Substitutions in a nanobody against a Propionivibrio DUF5666 protein

The target was a DUF5666 domain-containing protein from Propionivibrio, or possibly one domain of it: MRSLLLNALCATVFAFSATTALAADVKMVGVVEKIQLAPDGKSAKATLKDNKSGNSVVLSIGDDETLDKFKDKRIQVGDEIRARFDDAGGNNQSKSFRKTAGC

The starting nanobody, numbered sequentially rather than by an antibody scheme, was: QVQLVESGGGLVQPGGSLRLSCAASGIIFSIVHAGWYRQAPGKQRELVARSTSGGGAGYADSVKGRFTISRDNDKSTVYLQMNSLKPEDTAVYYCNIQELTSDGYLVLISWGQGTQVTVSS

Computed backbone of the complex, before any changes:
């Protein structure tokens, strides 16, 4: 018999680019400019002015701890926040959102 | 002080191409990451592409295969080649310089003023 595999050269030259994941953990310190709670209270948008760059960044907030602090004003406009977020996906999903130590 | 100057925006028809440039000064460009972000009217600014200091590149799914980020460290410049442009690519495009901290996080340290890209017939 005869199983003859003469034609099996697949061109394996797929370019191996130095592709990295787009997502990254970004950290910032900024002052709250605006808080927009969703009507159902289960999400929010928080606008922070980045102390480093001076640009405003809108973060998406979905954790109960931070949402509760918005509702009872433990975090409010004017507070300084140390935040971490994912800057991919178009929504800047918050991973950490904590008021900095005061004085 | 880091300064960024963006250029290359404009009005193009669907299917057209543009090349954006962002020249940086005041920083050692070879050791930073650089990104292109865009913001359409009424929308939040979103990351489009990132060029790492180590030579890697990443892209948002909406532009993968159409856009290419590249850099020239000798000119301290990052580029965005945009091909096969669509109306939904219409936005102000911003470049950004990013430092990688020793604990593995990025800090977005400087932004350009933006360049308008409009794709319409």
């Amino acid at each position: 018999m005869r199983s003859l595999l003469l034609n099996a050269l697949c061109a394996t030259v797929f370019a191996f680019s130095a592709t990295t994941a787009l997502a990254a953990d970004v950290k910032m310190v900024g002052v709250v400019e605006k808080i927009q709670l969703a009507p159902d209270g289960k999400s929010a948008k928080a606008t922070l002015k980045d102390n480093k760059s001076g640009n405003s960044v809108v973060l998406s907030i979905g954790d109960d701890e931070t949402l509760d602090k918005f509702k009872d004003k433990r975090i409010q406009v004017g507070d300084e926040i140390r935040a971490r977020f994912d800057d991919a996906g178009g929504n800047n999903q918050s991973k950490s959102f904590r008021k900095t130590a005061g004085c | 002080q880091v300064q960024l100057v963006e250029s290359g925006g404009g009005l193009v028809q669907p299917g057209g191409s543009l090349r954006l440039s962002c020249a940086a000064s005041g920083i050692i460009f070879s050791i930073v990451h650089a990104g292109w972000y865009r913001q359409a009217p009424g929308k939040q600014r979103e990351l489009v592409a990132r060029s790492t200091s180590g030579g890697g590149a990443g892209y948002a799914d909406s532009v993968k295969g159409r856009f290419t980020i590249s850099r020239d460290n000798d000119k301290s410049t990052v580029y965005l080649q945009m091909n096969s442009l669509k109306p939904e690519d219409t936005a102000v495009y911003y470049c950004n310089i990013q430092e990688l901290t020793s604990d593995g996080y990025l800090v977005l340290i400087s932004w350009g003023q933006g360049t308008q890209v409009t794709v319409s017939s």

Every structure and outcome here is a computed view of the interface, not something measured in a lab.

The first mutant, D103S/L108F, changed two CDR3 residues of the nanobody. D103 had formed a salt bridge with the target's K27, and L108 had packed against its V26. Predicted binding improved, and this became the parent sequence. S103 made no steady contact and several nearby contacts were lost, but F108 reached target V57 and F85 as well as V26. The larger ring probably covered this hydrophobic patch better, though neither substitution was tested alone.

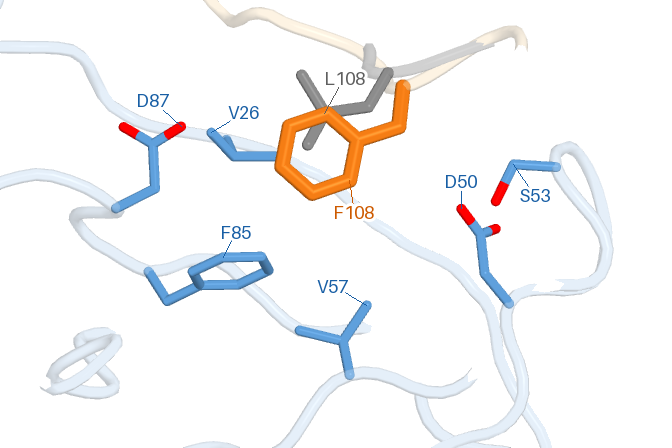
L108F near target V26, V57 and F85, with the old side chain in gray, the new one in orange and target residues in blue. Dashes in these pictures mark polar contacts in a single prediction; the text counts only contacts that most of the models share.

Y105W/F108Q replaced that ring along with Y105, a CDR3 residue lying against target D25, K27 and R84. Predicted affinity fell sharply, and the nanobody could no longer be placed with confidence. Tryptophan may have been too bulky for the tyrosine's site, but the two effects could not be separated.

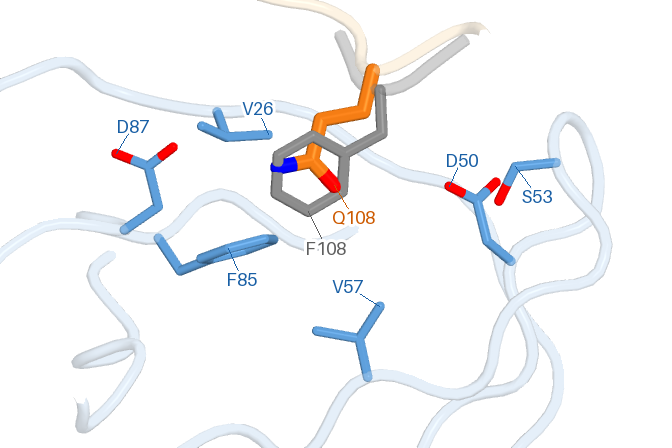
F108Q with target V26, V57 and F85.

Y59L/Y105S/S110Q changed the same tyrosine and two peripheral residues: Y59 in CDR2 had grazed target L22, and S110 in CDR3 had grazed target S53. Predicted binding was greatly reduced, with no reliable pose. Losing the ring at 105, the only substantial contact of the three, was the likeliest cause.

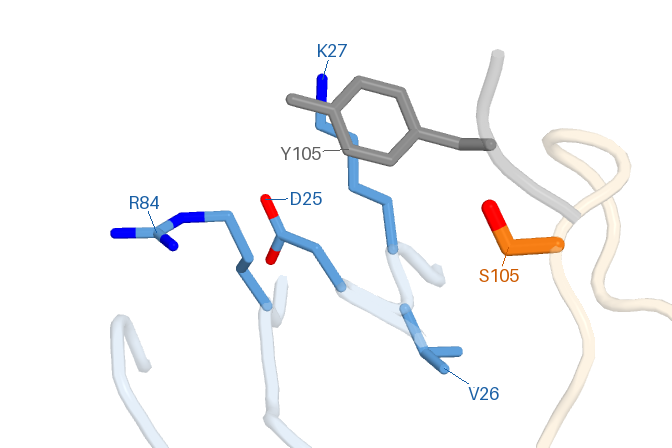
Y105S beside target D25, K27 and R84.

Next came L106T/V107R in CDR3. L106 had packed on target A24 and V26 while its backbone hydrogen-bonded to those of D25 and K27, much as neighboring strands pair. V107 had rested against target K52. The result was a large decrease in predicted affinity and no dependable pose. Threonine offers less hydrophobic surface than leucine, and arginine would bring positive charge close to a lysine, so either could have contributed.

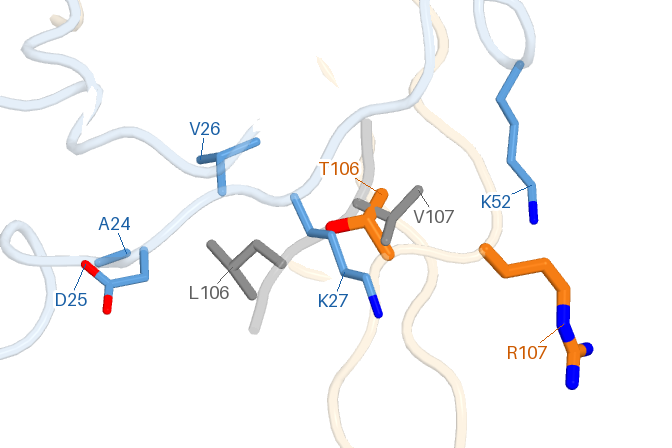
L106T/V107R laid onto the parent's pose, near target A24, V26, K27 and K52.

Y59I/S110R returned to the residues that brushed target L22 and S53. Predicted binding was essentially unchanged, and the parent sequence was kept. I59 still skimmed L22, while R110 lightly touched target N55. The pose shifted: nanobody Y37, L47 and Q98 gained hydrogen bonds to target D87 and A88, and Q44 lost its contacts with target K45 and V58. The gains and losses apparently balanced.

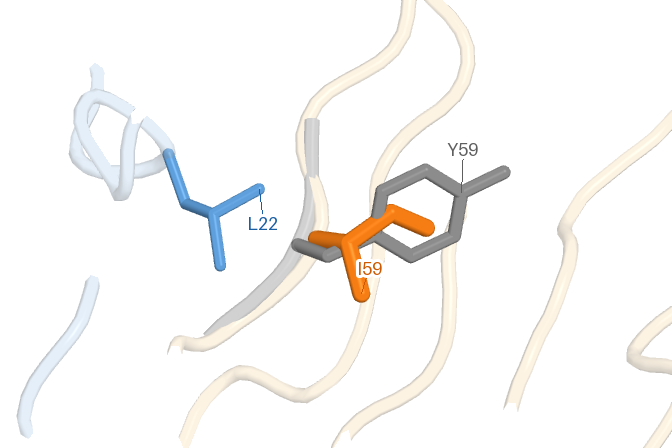
Y59I near target L22, with the old binder laid onto the new pose.

In G58S/L106A/I109V, the anchoring leucine changed together with G58 in CDR2, which had barely reached target A18, A21 and L22, and I109 in CDR3, which had packed on target K52. Predicted affinity dropped steeply, and no confident pose emerged. Both CDR3 substitutions trimmed hydrophobic side chains, plausibly loosening the loop's hold, although the glycine may also have mattered.

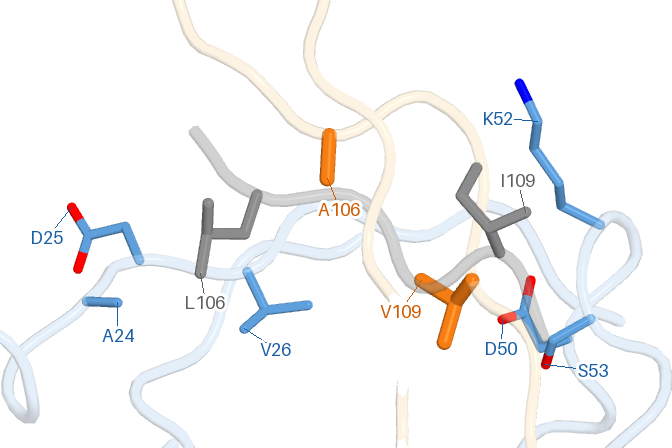
L106A/I109V laid onto the parent's pose, near target A24, V26 and K52.

T101E/S103D put acids at two CDR3 positions that had no steady target contact in the parent sequence. Predicted affinity increased, and both were carried forward. E101 packed against target K27, and both E101 and the restored D103 formed salt bridges with it. Nearby, Y105 regained a hydrogen bond to target R84, V107 packed on K27 again, and F108 reached target M28. Pairing the lysine with negative charge probably steadied the loop.

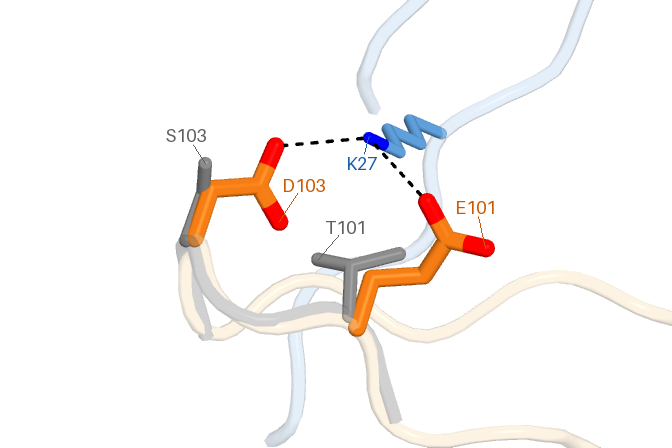
T101E/S103D around target K27.

G58S/Y59F/L106V altered two CDR2 residues in light contact with the target's A21 and L22, plus the leucine on its A24 and V26. Predicted binding was far weaker, and the pose was uncertain. Valine is hydrophobic but shorter than leucine, so reach may matter at 106. However, G58S had accompanied L106A too, and remained another possible cause.

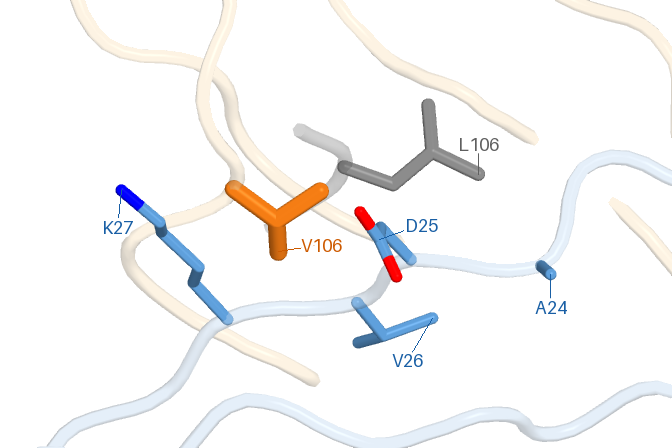
L106V beside target A24, D25, V26 and K27.

G56S/I109L involved a CDR2 glycine that grazed target A21 and the isoleucine on target K52. Predicted affinity stayed about level, so the parent sequence stood. S56 made no steady contact, and L109 packed on K52 as before. Either isomer seemed able to lie along the lysine's hydrocarbon stem.

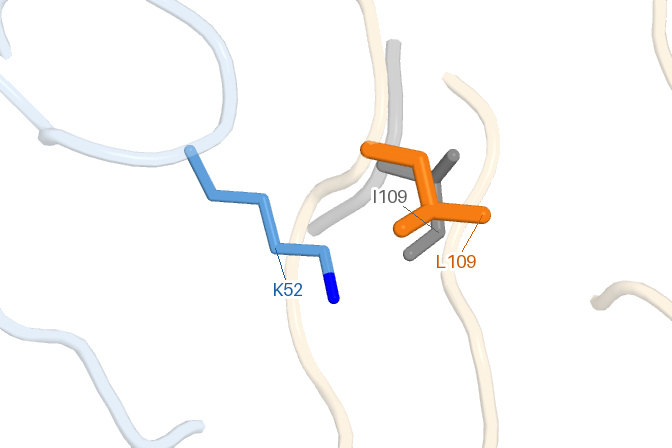
I109L next to target K52.

Y59F/D103E/S110T made three conservative changes, one to the aspartate paired with target K27 and two to the residues skimming target L22 and S53. Predicted binding was reduced. F59 and T110 kept those faint contacts, but E103 lost the salt bridge. Packing of E101 on K27 and of L106 on target V26 also disappeared, as did the hydrogen bond from Y105 to target R84. Glutamate's extra carbon may have misplaced the charge and disturbed the loop.

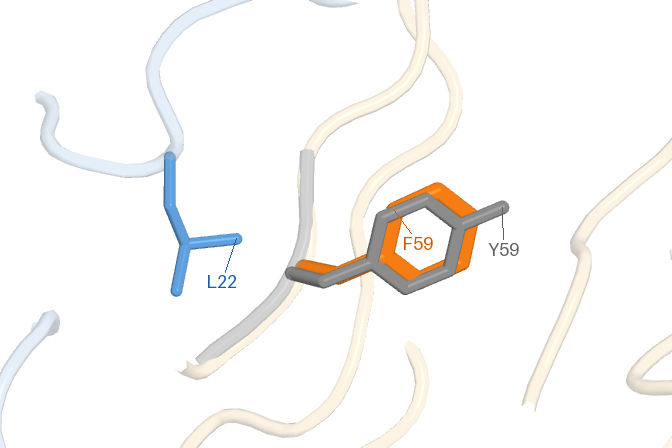
Y59F near target L22.

G56S/Q98S/I109L repeated the pair of substitutions near target A21 and K52 and added one at Q98, a CDR3 residue with no steady target contact. This time predicted binding improved, giving a new parent sequence. S56 grazed A21, L109 stayed on K52, and S98 made no steady contact. Elsewhere, framework R45 gained a hydrogen bond to target N55 and R50 packed on A21, while hydrogen bonds from R50 to target L22 and from Y105 to target R84 were lost. Since the pair alone had been neutral, Q98S appeared to make the difference in this background, though its own contacts did not explain why.

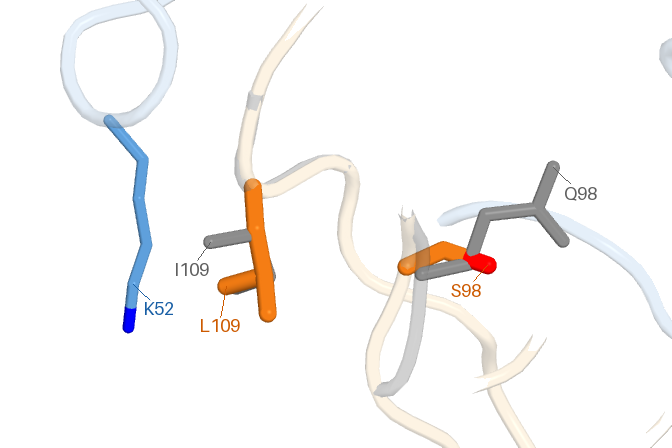
I109L and Q98S, with target K52.

G104R/V107Q changed a CDR3 glycine that just touched target A24 and D25, and the valine packed between target K27 and K52. Predicted affinity decreased substantially. R104 made a backbone hydrogen bond with D25, and Q107 packed on and hydrogen-bonded to K52. But both Q107 and E101 lost their hold on K27, and R45 lost its bond to target N55. The new hydrogen bonds seemingly could not make up for the disruption around K27.

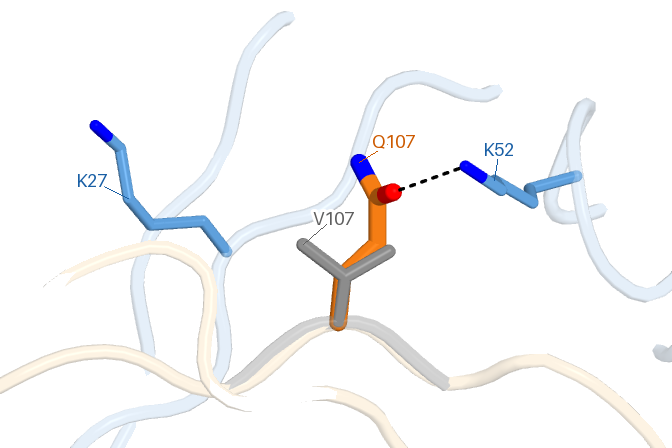
V107Q with target K27 and K52.

With G58R/Y59Q, two CDR2 residues at the edge of target A21 and L22 became long and polar. The mutant had lower predicted affinity. R58 hydrogen-bonded to the backbone of L22, Q59 made no steady contact, and framework E46 picked up target G90. However, L47 came away from L22, and R50 lost its packing and hydrogen bond with A21. The arginine may have crowded out these existing contacts.

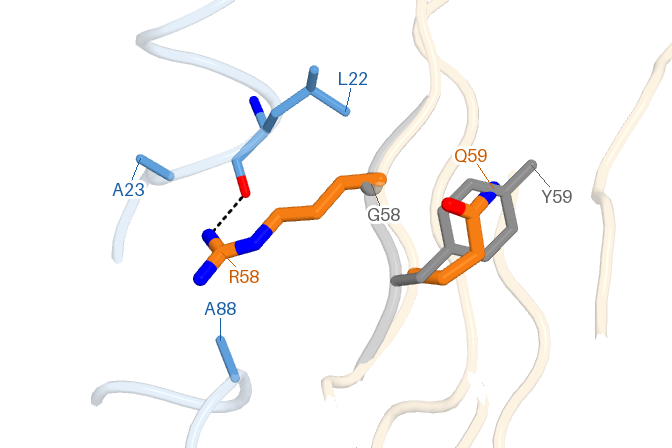
G58R/Y59Q near target L22, A23 and A88, with the old binder laid onto the new pose.

R50L/E101D altered two charged residues. R50 in CDR2 had formed a salt bridge with target D87 besides holding A21, and E101 had paired with target K27. Predicted binding suffered badly, leaving no trustworthy pose. Leucine can make neither of the arginine's polar interactions, which was probably the greater loss, although the shorter acid at 101 may have contributed.

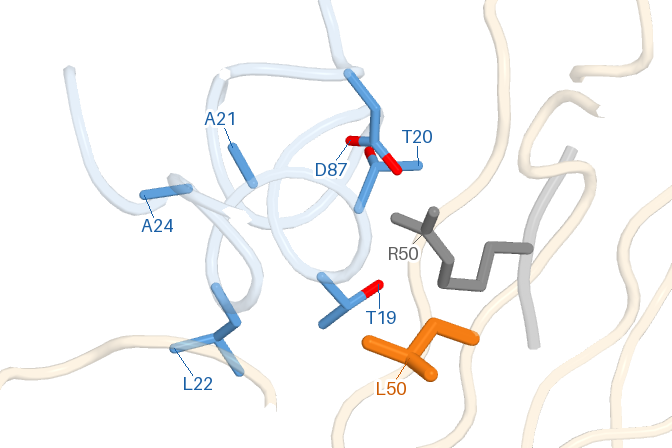
R50L among target A21, L22 and D87.

S56L/Y59R/L106I combined changes at two light contacts, with target A21 and L22, and at the leucine on target A24 and V26. Predicted affinity decreased. I106 nevertheless kept the leucine's packing and backbone hydrogen bonds. L56 made no steady contact, R59 grazed L22, and R50 traded its grip on A21 for a hydrogen bond to the L22 backbone. The cost may therefore have arisen in CDR2, though a subtler misfit of isoleucine was possible.

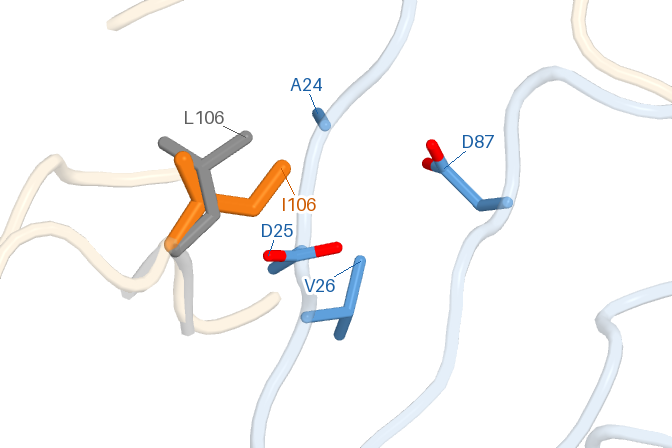
L106I beside target A24, D25 and V26.

H33Y/E101T/F108Q changed a CDR1 histidine with no steady contact, the glutamate on target K27, and the ring on target V26, V57 and F85. Predicted binding was about the same, and the parent sequence was retained. Y33 made no steady contact, T101 packed on K27 without a salt bridge, and Q108 touched only V26. The contacts did not explain why these losses cost so little. Neither E101 nor F108 seemed essential here, which pointed to Y105W as the likelier problem in Y105W/F108Q.

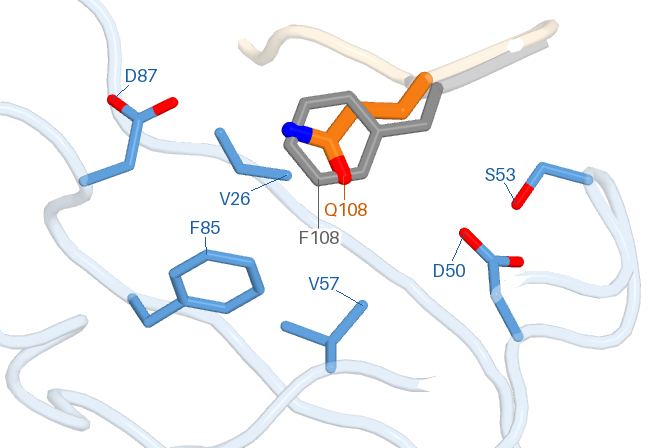
F108Q near target V26, V57 and F85.

E101R/L106N reversed the charge facing target K27 and put a polar side chain where leucine had covered target A24 and V26. There was a large drop in predicted affinity, and no pose could be assigned confidently. Repulsion from the lysine and loss of hydrophobic packing were both plausible causes.

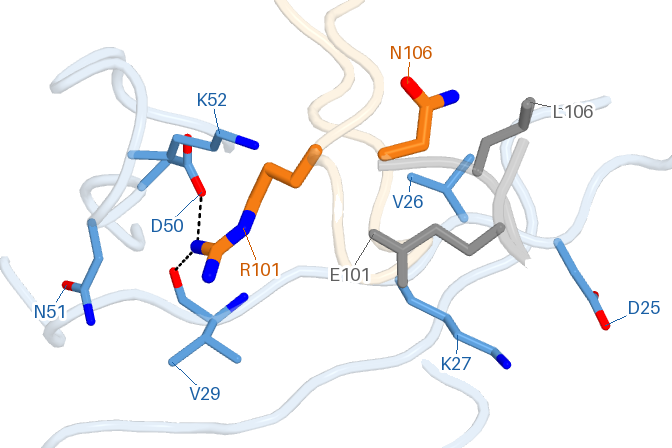
E101R/L106N near target D25, V26, K27 and K52.

The best design overall was the parent sequence established by G56S/Q98S/I109L. It differed from the start by G56S/Q98S/T101E/L108F/I109L, with a confidently modelled interface and much improved predicted binding: QVQLVESGGGLVQPGGSLRLSCAASGIIFSIVHAGWYRQAPGKQRELVARSTSGGSAGYADSVKGRFTISRDNDKSTVYLQMNSLKPEDTAVYYCNISELESDGYLVFLSWGQGTQVTVSS

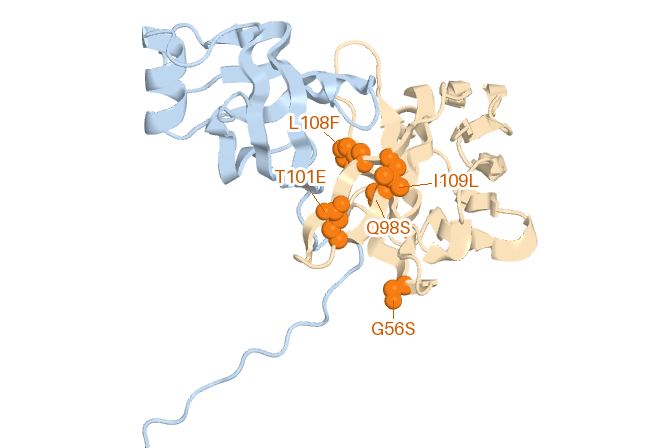
The final complex, with the target in pale blue, the binder in pale orange and side chains that differ from the start as orange spheres.

For this target, the predictions favor a CDR3 that pairs its backbone with target D25 and K27 and surrounds that stretch with well-fitted side chains. Nanobody position 106 appears to need a full-sized aliphatic residue against target A24 and V26, preferably leucine. Position 105 favors tyrosine against target D25, K27 and R84, while valine at 107 and leucine or isoleucine at 109 suit the stem of target K52. Aspartate at 103 and glutamate at 101 complement target K27, and phenylalanine at 108 covers target V26, V57 and F85, though each of these three could be replaced in some background. Serine at 98 was favored for no evident contact reason.

Outside CDR3, the predictions favor keeping R50 against target D87 and A21, together with framework Y37 and L47 near target D87, Q44 near target K45, V58 and N91, and R45 and W111 at target N55. They disfavor small or polar residues at 106, replacing Y105, R50 or G58, lengthening D103, long polar side chains at 107, and positive charge near target K27. All of these were tested alongside other substitutions, so each warning is an inference.